Binder design against adrenodoxin-like protein

Target, adrenodoxin-like protein: MPSVTFILPDGSKKSYEAAEGETLLNLAHRNDPDLLEGACEGSLACSTCHVIVDPKFYDAVEMYNPISDEENDMLDLAFGLTETSRLGCQIKITKDIDGLCLTIPRGTRNISLDKQGND

Starting binder: NPPHHSKLYIAIRRFILERKRRRLQRRIAKAKFIYNMLGAEYPREKRRIAIIIRRKRRWLRKVEAQQAQL

Modelled complex:
Amino acid sequence: MPSVTFILPDGSKKSYEAAEGETLLNLAHRNDPDLLEGACEGSLACSTCHVIVDPKFYDAVEMYNPISDEENDMLDLAFGLTETSRLGCQIKITKDIDGLCLTIPRGTRNISLDKQGND
Amino acid sequence: NPPHHSKLYIAIRRFILERKRRRLQRRIAKAKFIYNMLGAEYPREKRRIAIIIRRKRRWLRKVEAQQAQL
Repeated sequence: MPSVTFILPDGSKKSYEAAEGETLLNLAHRNDPDLLEGACEGSLACSTCHVIVDPKFYDAVEMYNPISDEENDMLDLAFGLTETSRLGCQIKITKDIDGLCLTIPRGTRNISLDKQGND
Repeated sequence: NPPHHSKLYIAIRRFILERKRRRLQRRIAKAKFIYNMLGAEYPREKRRIAIIIRRKRRWLRKVEAQQAQL
């Protein structure tokens, strides 16, 4: 079974074993719902499953899970965007990327939307 | 294996990749325009746009490499 390691915002690590072909979002939700929000449940309508892929895995992840234009557009809205950022709902975990390591960015809300809603 | 693909398949792949390349070039140009319109007083915003540009340029290089393999 392919393994995945999440580095949390506090620096701690959690590792899980994925079913072959399972999305990273699904793996996170079934093991620890607090890892990733995934508000749009993988529909590419939000960026709340944003993960930062360890640079040494990025090319392999991209090879087996090519980023789409839609994902790139949604990532432009992600808080804490990096050069190796992906959406967890778009990464299917297979033996080809066994040992995948990624970081959960510090979650924060869009400040402009928050101020718009305050009275 | 590329040598086993029909001429029609290759033509379709060329068309799709060229559309992607042109779209990426337009989006990079738009991002560069926005970057240049922002004054020096917006360094966080400029840094974010620079990351977006670098991501799109990496994607563009991958599209161009795929075109070269046809």

All structures and effects on binding described here came from computer prediction, not from experiments.

Trial 1. The binder swaps R48->K, R55->K and W59->F weakened predicted binding relative to the baseline, meaning the best design so far, here the starting binder. All lay in the second helix. R48 had hydrogen-bonded to the backbone of target D76 and A78, R55 to target N72 and the backbone of T82, E83 and S85, and W59 had rested against target I67. The variant could not be placed reliably. Lysine keeps arginine's charge but lacks its broad, hydrogen-bonding guanidinium group, so charge alone may have been insufficient.

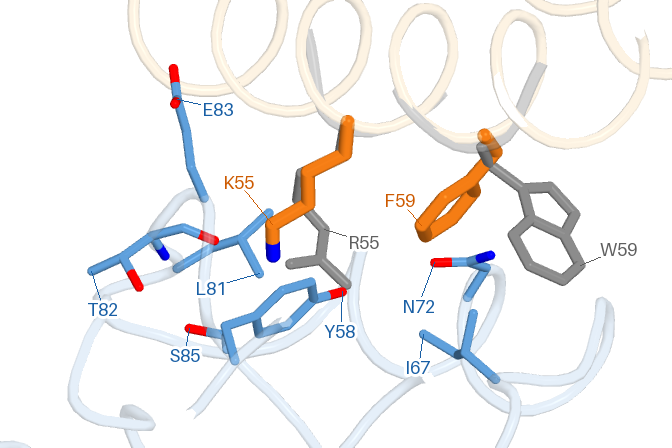
R55->K and W59->F laid onto the baseline pose near target I67, N72 and L81 to S85, with old side chains gray, new ones orange and target residues blue. Only one of the repeated predictions is pictured each time, with dashes for its possible hydrogen bonds; only those that persist from model to model count as bonds in the text.

Trial 2. With R55->T and K62->M, predicted binding was much weaker, and the binding position became uncertain. Besides making hydrogen bonds, binder R55 had lain against target L81 and E83, while K62 had formed a salt bridge with target D59. Threonine is probably too short to reach R55's partners, and methionine has no charge to offer aspartate.

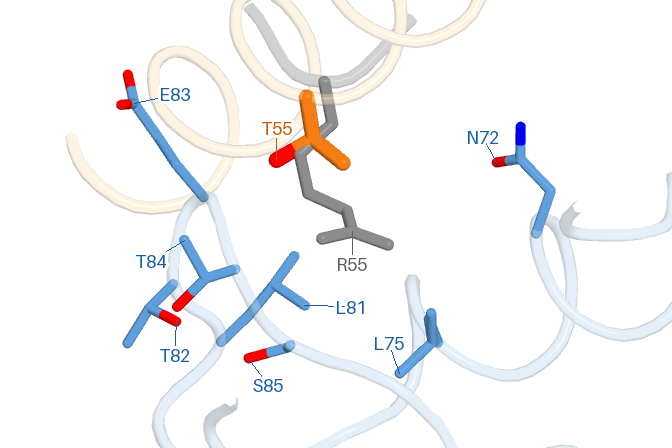
R55->T beside target N72, L75 and L81 to S85.

Trial 3. K56->Y together with R58->N gave weaker predicted binding. Binder K56 had paired with target D76, and binder R58 had leaned on target Y58 while hydrogen-bonding to the backbone of target E83. No dependable pose emerged. Each swap removed a positive charge facing an acidic surface, and asparagine also shortened the reach, so either could have contributed.

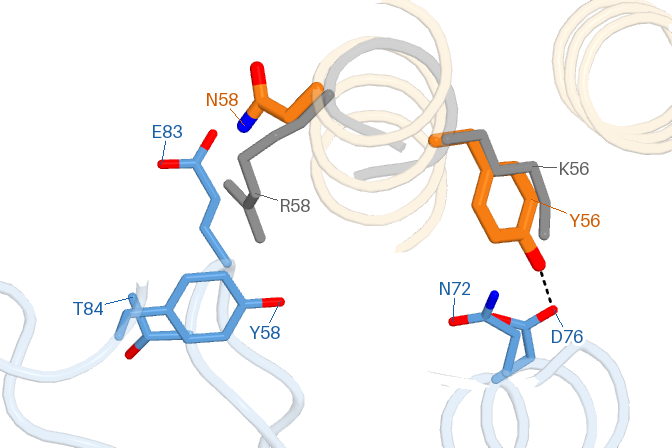
K56->Y and R58->N near target Y58, N72, D76 and E83.

Trial 4. Predicted binding was weaker after R54->Q and K62->V. Binder R54 had both lain along target E83 and formed a salt bridge with it, and K62 had paired with target D59. Glutamine can hydrogen-bond but is neutral, and valine is short and nonpolar. Losing these charge pairs may explain why the variant found no clear position.

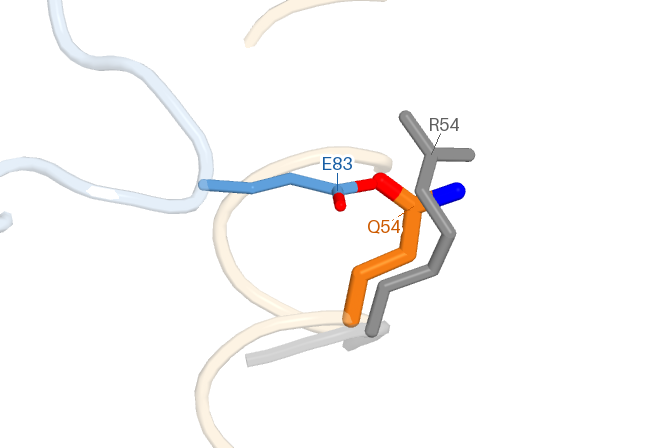
R54->Q next to target E83.

Trial 5. R27->L and K56->R made predicted binding stronger, and both were carried into a new baseline. In the binder's first helix, L27 gave up the old salt bridge to target D73 and made no lasting contact, while R56 kept the bridge to target D76. Elsewhere, binder K20 gained a salt bridge and W59 a hydrogen bond to target D69, and binder K62 now paired with target E62, though I52 eased away from target D76. The gain may have come from this wider adjustment, and neither swap could be credited alone.

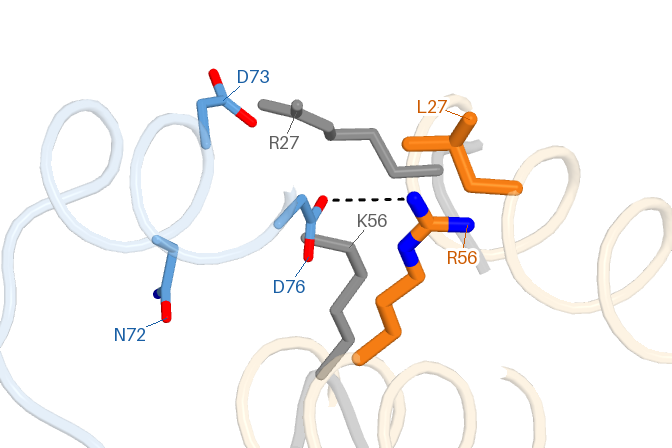
K56->R and R27->L near target N72, D73 and D76.

Trial 6. Combining K20->L, R48->K, R55->N and R56->D left predicted binding far weaker, with no trustworthy pose. Binder K20 and R56 had formed salt bridges with target D69 and D76, while R48 and R55 had bonded to the target's backbone. Aspartate at 56 would be expected to repel D76, and asparagine at 55 probably fell short of the target's L81 to S85 stretch.

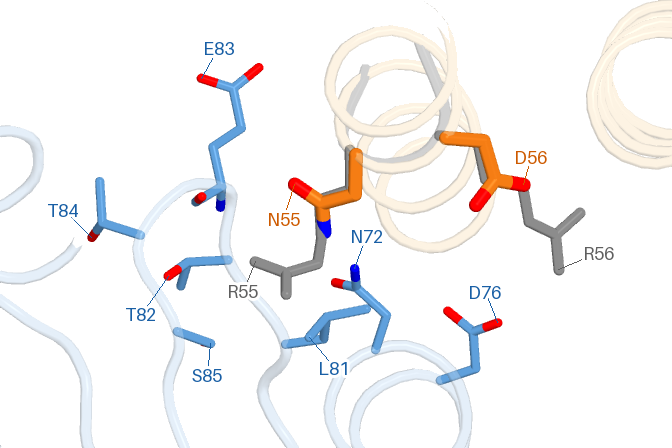
R55->N and R56->D laid onto the baseline pose near target N72, D76 and L81 to S85.

Trial 7. The set K20->I, R23->I, I51->L and R58->Y also produced much weaker predicted binding. Isoleucines could not replace the salt bridges from binder K20 and R23 to target D69 and D73. Binder I51 had nestled against target L81, T82 and E83, and R58 had hydrogen-bonded to target Y58 and the E83 backbone. The lost charges were a plausible cause, but without a reliable pose the milder leucine swap could not be judged.

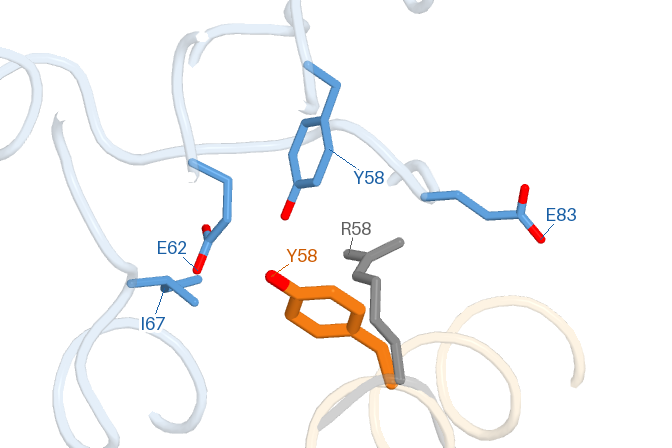
Binder R58->Y laid onto the baseline pose near target Y58, E62, I67 and E83.

Trial 8. After R23->Q, R44->D and K62->G, predicted binding was weaker. Binder R23 had paired with target D73 and K62 with target E62, and neither replacement kept a consistent contact. Position 44 had none before or after. The missing salt bridges offered the simplest explanation, although glycine can also loosen a helix and aspartate added negative charge against an acidic partner.

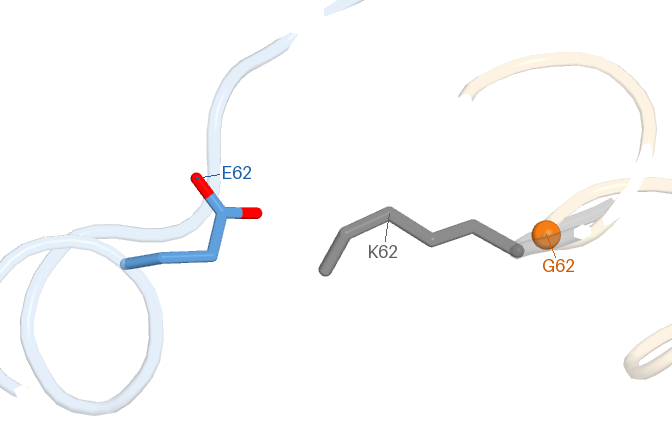
Binder K62->G beside target E62.

Trial 9. K20->Y with R54->M weakened predicted binding sharply, leaving the binder's placement unresolved. The original side chains had formed salt bridges with target D69 and E83, respectively. Methionine can mimic the hydrocarbon stem of arginine but not its charged tip, which suggested that bulk was a poor substitute for charge at one or both sites.

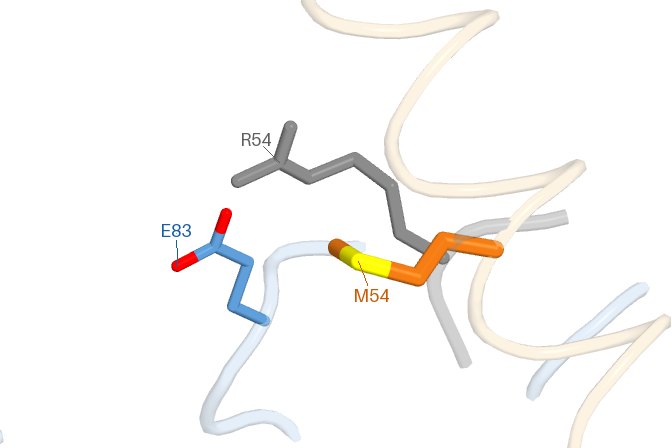
R54->M next to target E83.

Trial 10. Predicted binding became much weaker with R23->Y, R44->S, R54->Q and K62->E. Binder R44 had made no regular contact, but R23, R54 and K62 had paired with target D73, E83 and E62. The new glutamate would have faced the target's own E62, probably turning attraction into repulsion. No credible pose remained to confirm this.

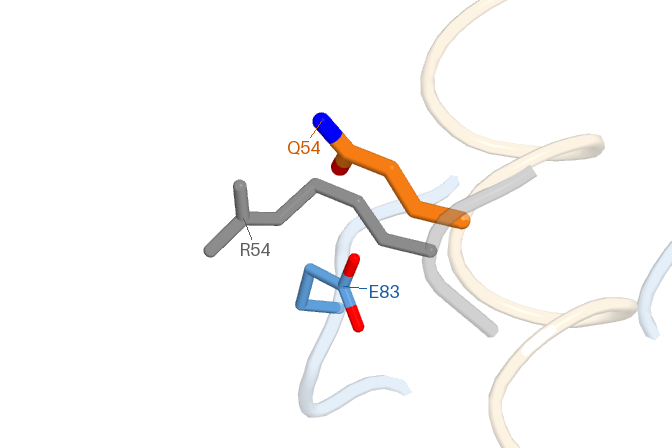
R54->Q beside target E83.

Trial 11. The swaps K20->S, R56->Y, R58->K and K62->E led to far weaker predicted binding and an ill-defined complex. They removed the positive partners of target D69, D76 and E62. Lysine at binder position 58 kept its charge but might not have reproduced arginine's hydrogen bonds to target Y58 and the E83 backbone. With so much changed, its share was unknown.

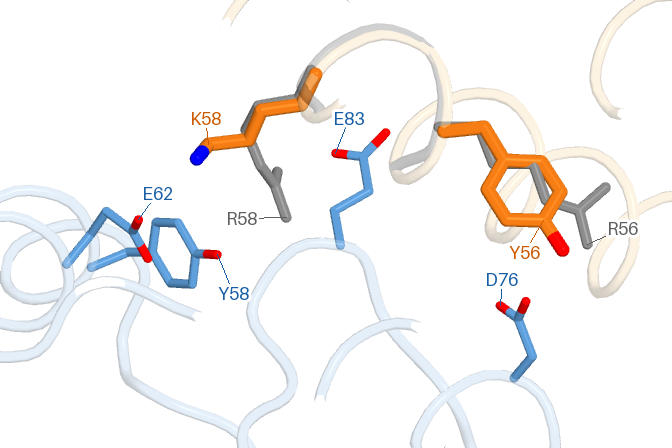
R58->K and R56->Y laid onto the baseline pose near target Y58, E62, D76 and E83.

Trial 12. K20->H, R23->G and I52->V made predicted binding much weaker. Binder I52 had only grazed target D76 and L81, so trimming it seemed the smaller disturbance. The variant's uncertain placement more likely reflected the first helix losing its salt bridges to target D69 and D73, since histidine is mostly neutral and glycine has no side chain.

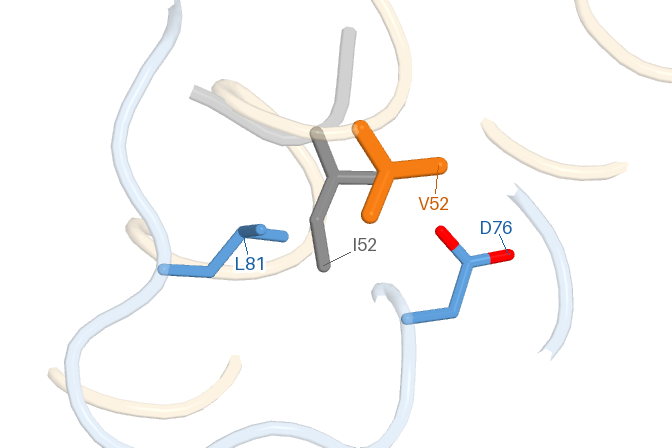
I52->V near target D76 and L81.

Trial 13. With I10->V, P43->S, R48->H and W59->Y, predicted binding was stronger, and all four entered the baseline. Binder positions 10 and 43 had no persistent target contact. H48 kept the hydrogen bond to the target D76 backbone, lost the one to A78, and settled against L81. Y59 lay against target S68 and D69, where tryptophan had touched D69 and N72 and hydrogen-bonded to D69. Binder I52 regained target D76, and R55 and R56 engaged target N72, although K20 lost its bridge to D69. The rings at 48 and 59 may have allowed a closer fit, but no swap was tested alone.

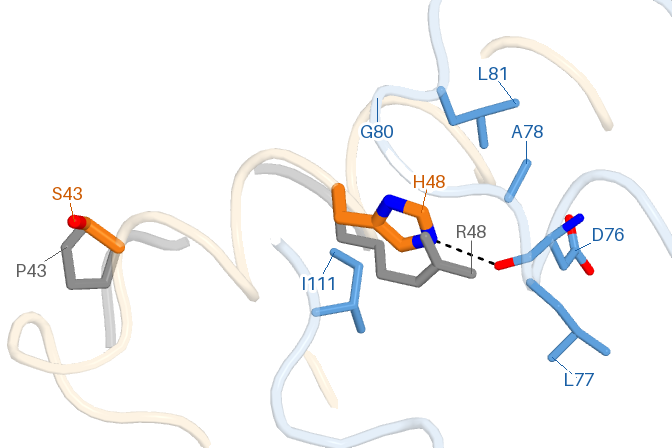
R48->H and P43->S near target D76, A78, L81 and I111.

Trial 14. R44->T and R56->H left predicted binding far weaker. Binder position 44 again made no sustained contact. R56 had formed salt bridges with target D73 and D76, whereas H56 hydrogen-bonded to N72 and D76. The binder shifted, and although Y59 gained a hydrogen bond to the target I67 backbone, R55 lost its bonds to the backbone of T82, E83 and S85. The shorter histidine was the likelier cause, apparently making local bonds at the expense of its neighbour's.

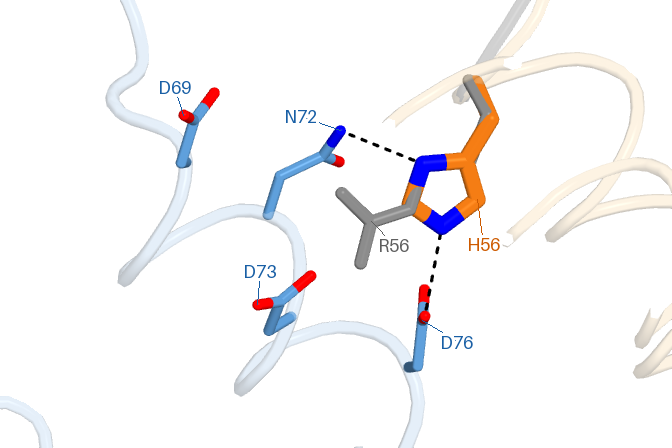
R56->H among target D69, N72, D73 and D76.

Trial 15. Much weaker predicted binding followed E45->M, R55->V and R56->Q, and the binder had no well-defined position. Binder E45 had not been a regular part of the interface. Valine could not supply R55's hydrogen bonds to target N72 and the T82, E83 and S85 backbone, nor glutamine R56's salt bridges to D73 and D76. Removing these adjacent arginines probably stripped out the centre of the interface.

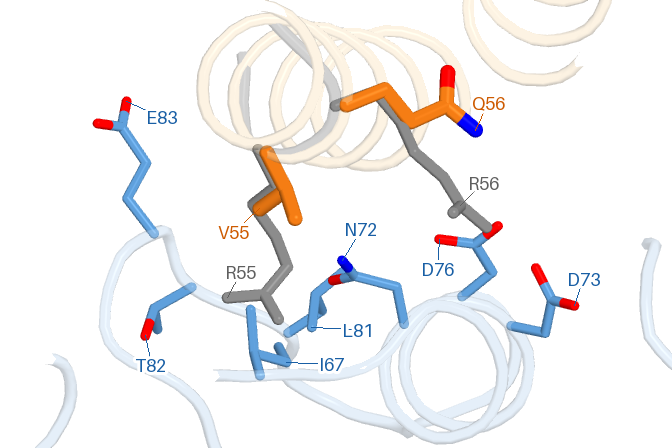
R55->V and R56->Q laid onto the baseline pose near target N72, D73, D76 and L81 to E83.

Trial 16. K7->P, A31->K and K62->R strengthened predicted binding and were kept in the baseline. Binder positions 7 and 31, in the first helix, had no stable target contact before or after. R62 retained the salt bridge to target E62 and also lay against that residue, while binder R56 gained a hydrogen bond to the target N72 backbone. Arginine's broader tip may have helped, though indirect effects of the other swaps remained possible.

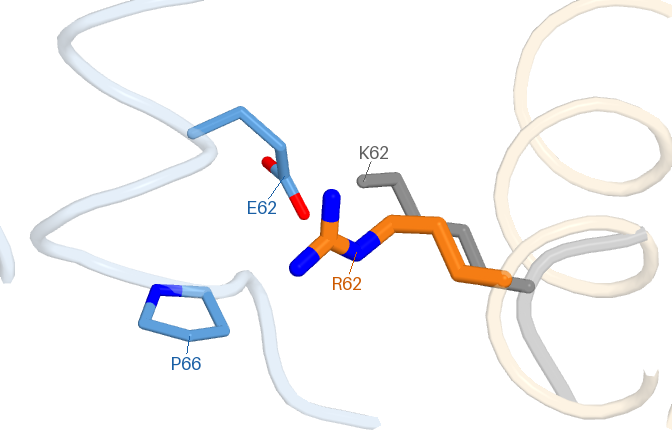
Binder K62->R near target E62 and P66.

Trial 17. H5->Y and A40->P left predicted binding essentially unchanged, so the baseline stayed as it was. Both sat in binder loops, and neither the old nor the new side chains held on to the target, which fitted the neutral result.

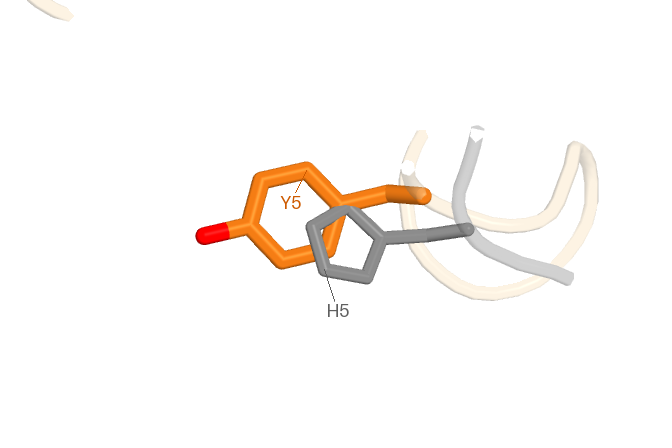
H5->Y, with no target residue close enough to be drawn.

Trial 18. Predicted binding was stronger with I12->V and L24->T, and both were adopted. Neither first-helix position made a lasting target contact before or after. Binder R23 gained a salt bridge to target D69, while R56 lost its bond to the target N72 backbone. A small adjustment of the helix was conceivable, but the contacts did not clearly explain the gain.

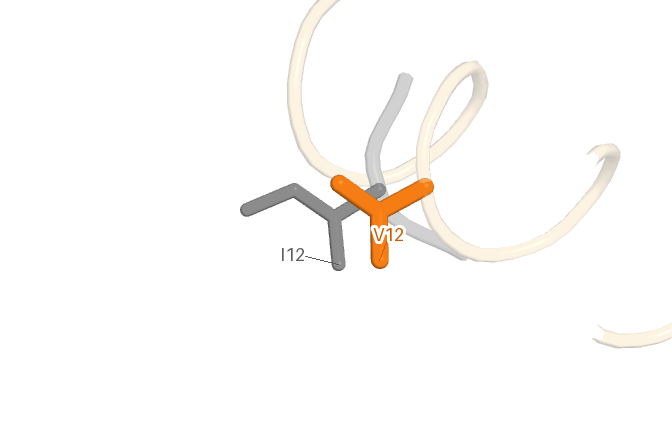
I12->V, with no target residue near enough to be shown.

The best design combined the swaps from trials 5, 13, 16 and 18. Its predicted binding was much stronger than the starting binder's, and its interface was modelled with confidence.

Final binder: NPPHHSPLYVAVRRFILERKRRRTQRLIAKKKFIYNMLGAEYSREKRHIAIIIRRRRRYLRRVEAQQAQL

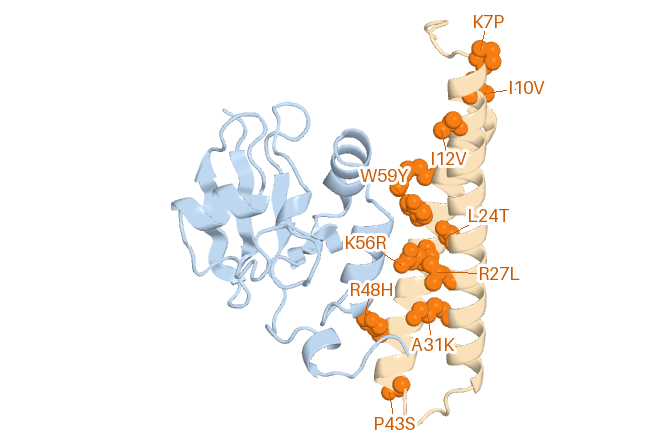
The whole final complex, with the target pale blue, the binder pale orange and side chains that differ from the start as orange spheres.

The predictions favored long, positively charged side chains against this acidic target, chiefly on the binder's second helix. At the centre, binder R55 hydrogen-bonded to target N72 and the backbone of T82, E83 and S85, while R56 paired with target D73 and D76. Around them, binder R54 paired with target E83, R58 bonded to target Y58 and the E83 backbone, and R62 paired with target E62. From the first helix, K20 and R23 reached target D69, with R23 also meeting D73.

Between these charges, the favored design used compact hydrophobic side chains and polar rings. Binder I51 lay against target L81 to E83, I52 against D76, H48 against L81 with a bond to the D76 backbone, and Y59 against I67 and D69.

The predictions argued against neutral or acidic replacements at binder positions 20, 23, 54, 55, 56, 58 and 62, and gave no support to lysine at 55 or 58. Not every charge was needed, since R27 and R48 were both replaced in designs with stronger predicted binding. Because swaps always came in groups, these preferences described the interface as a whole more securely than any single position.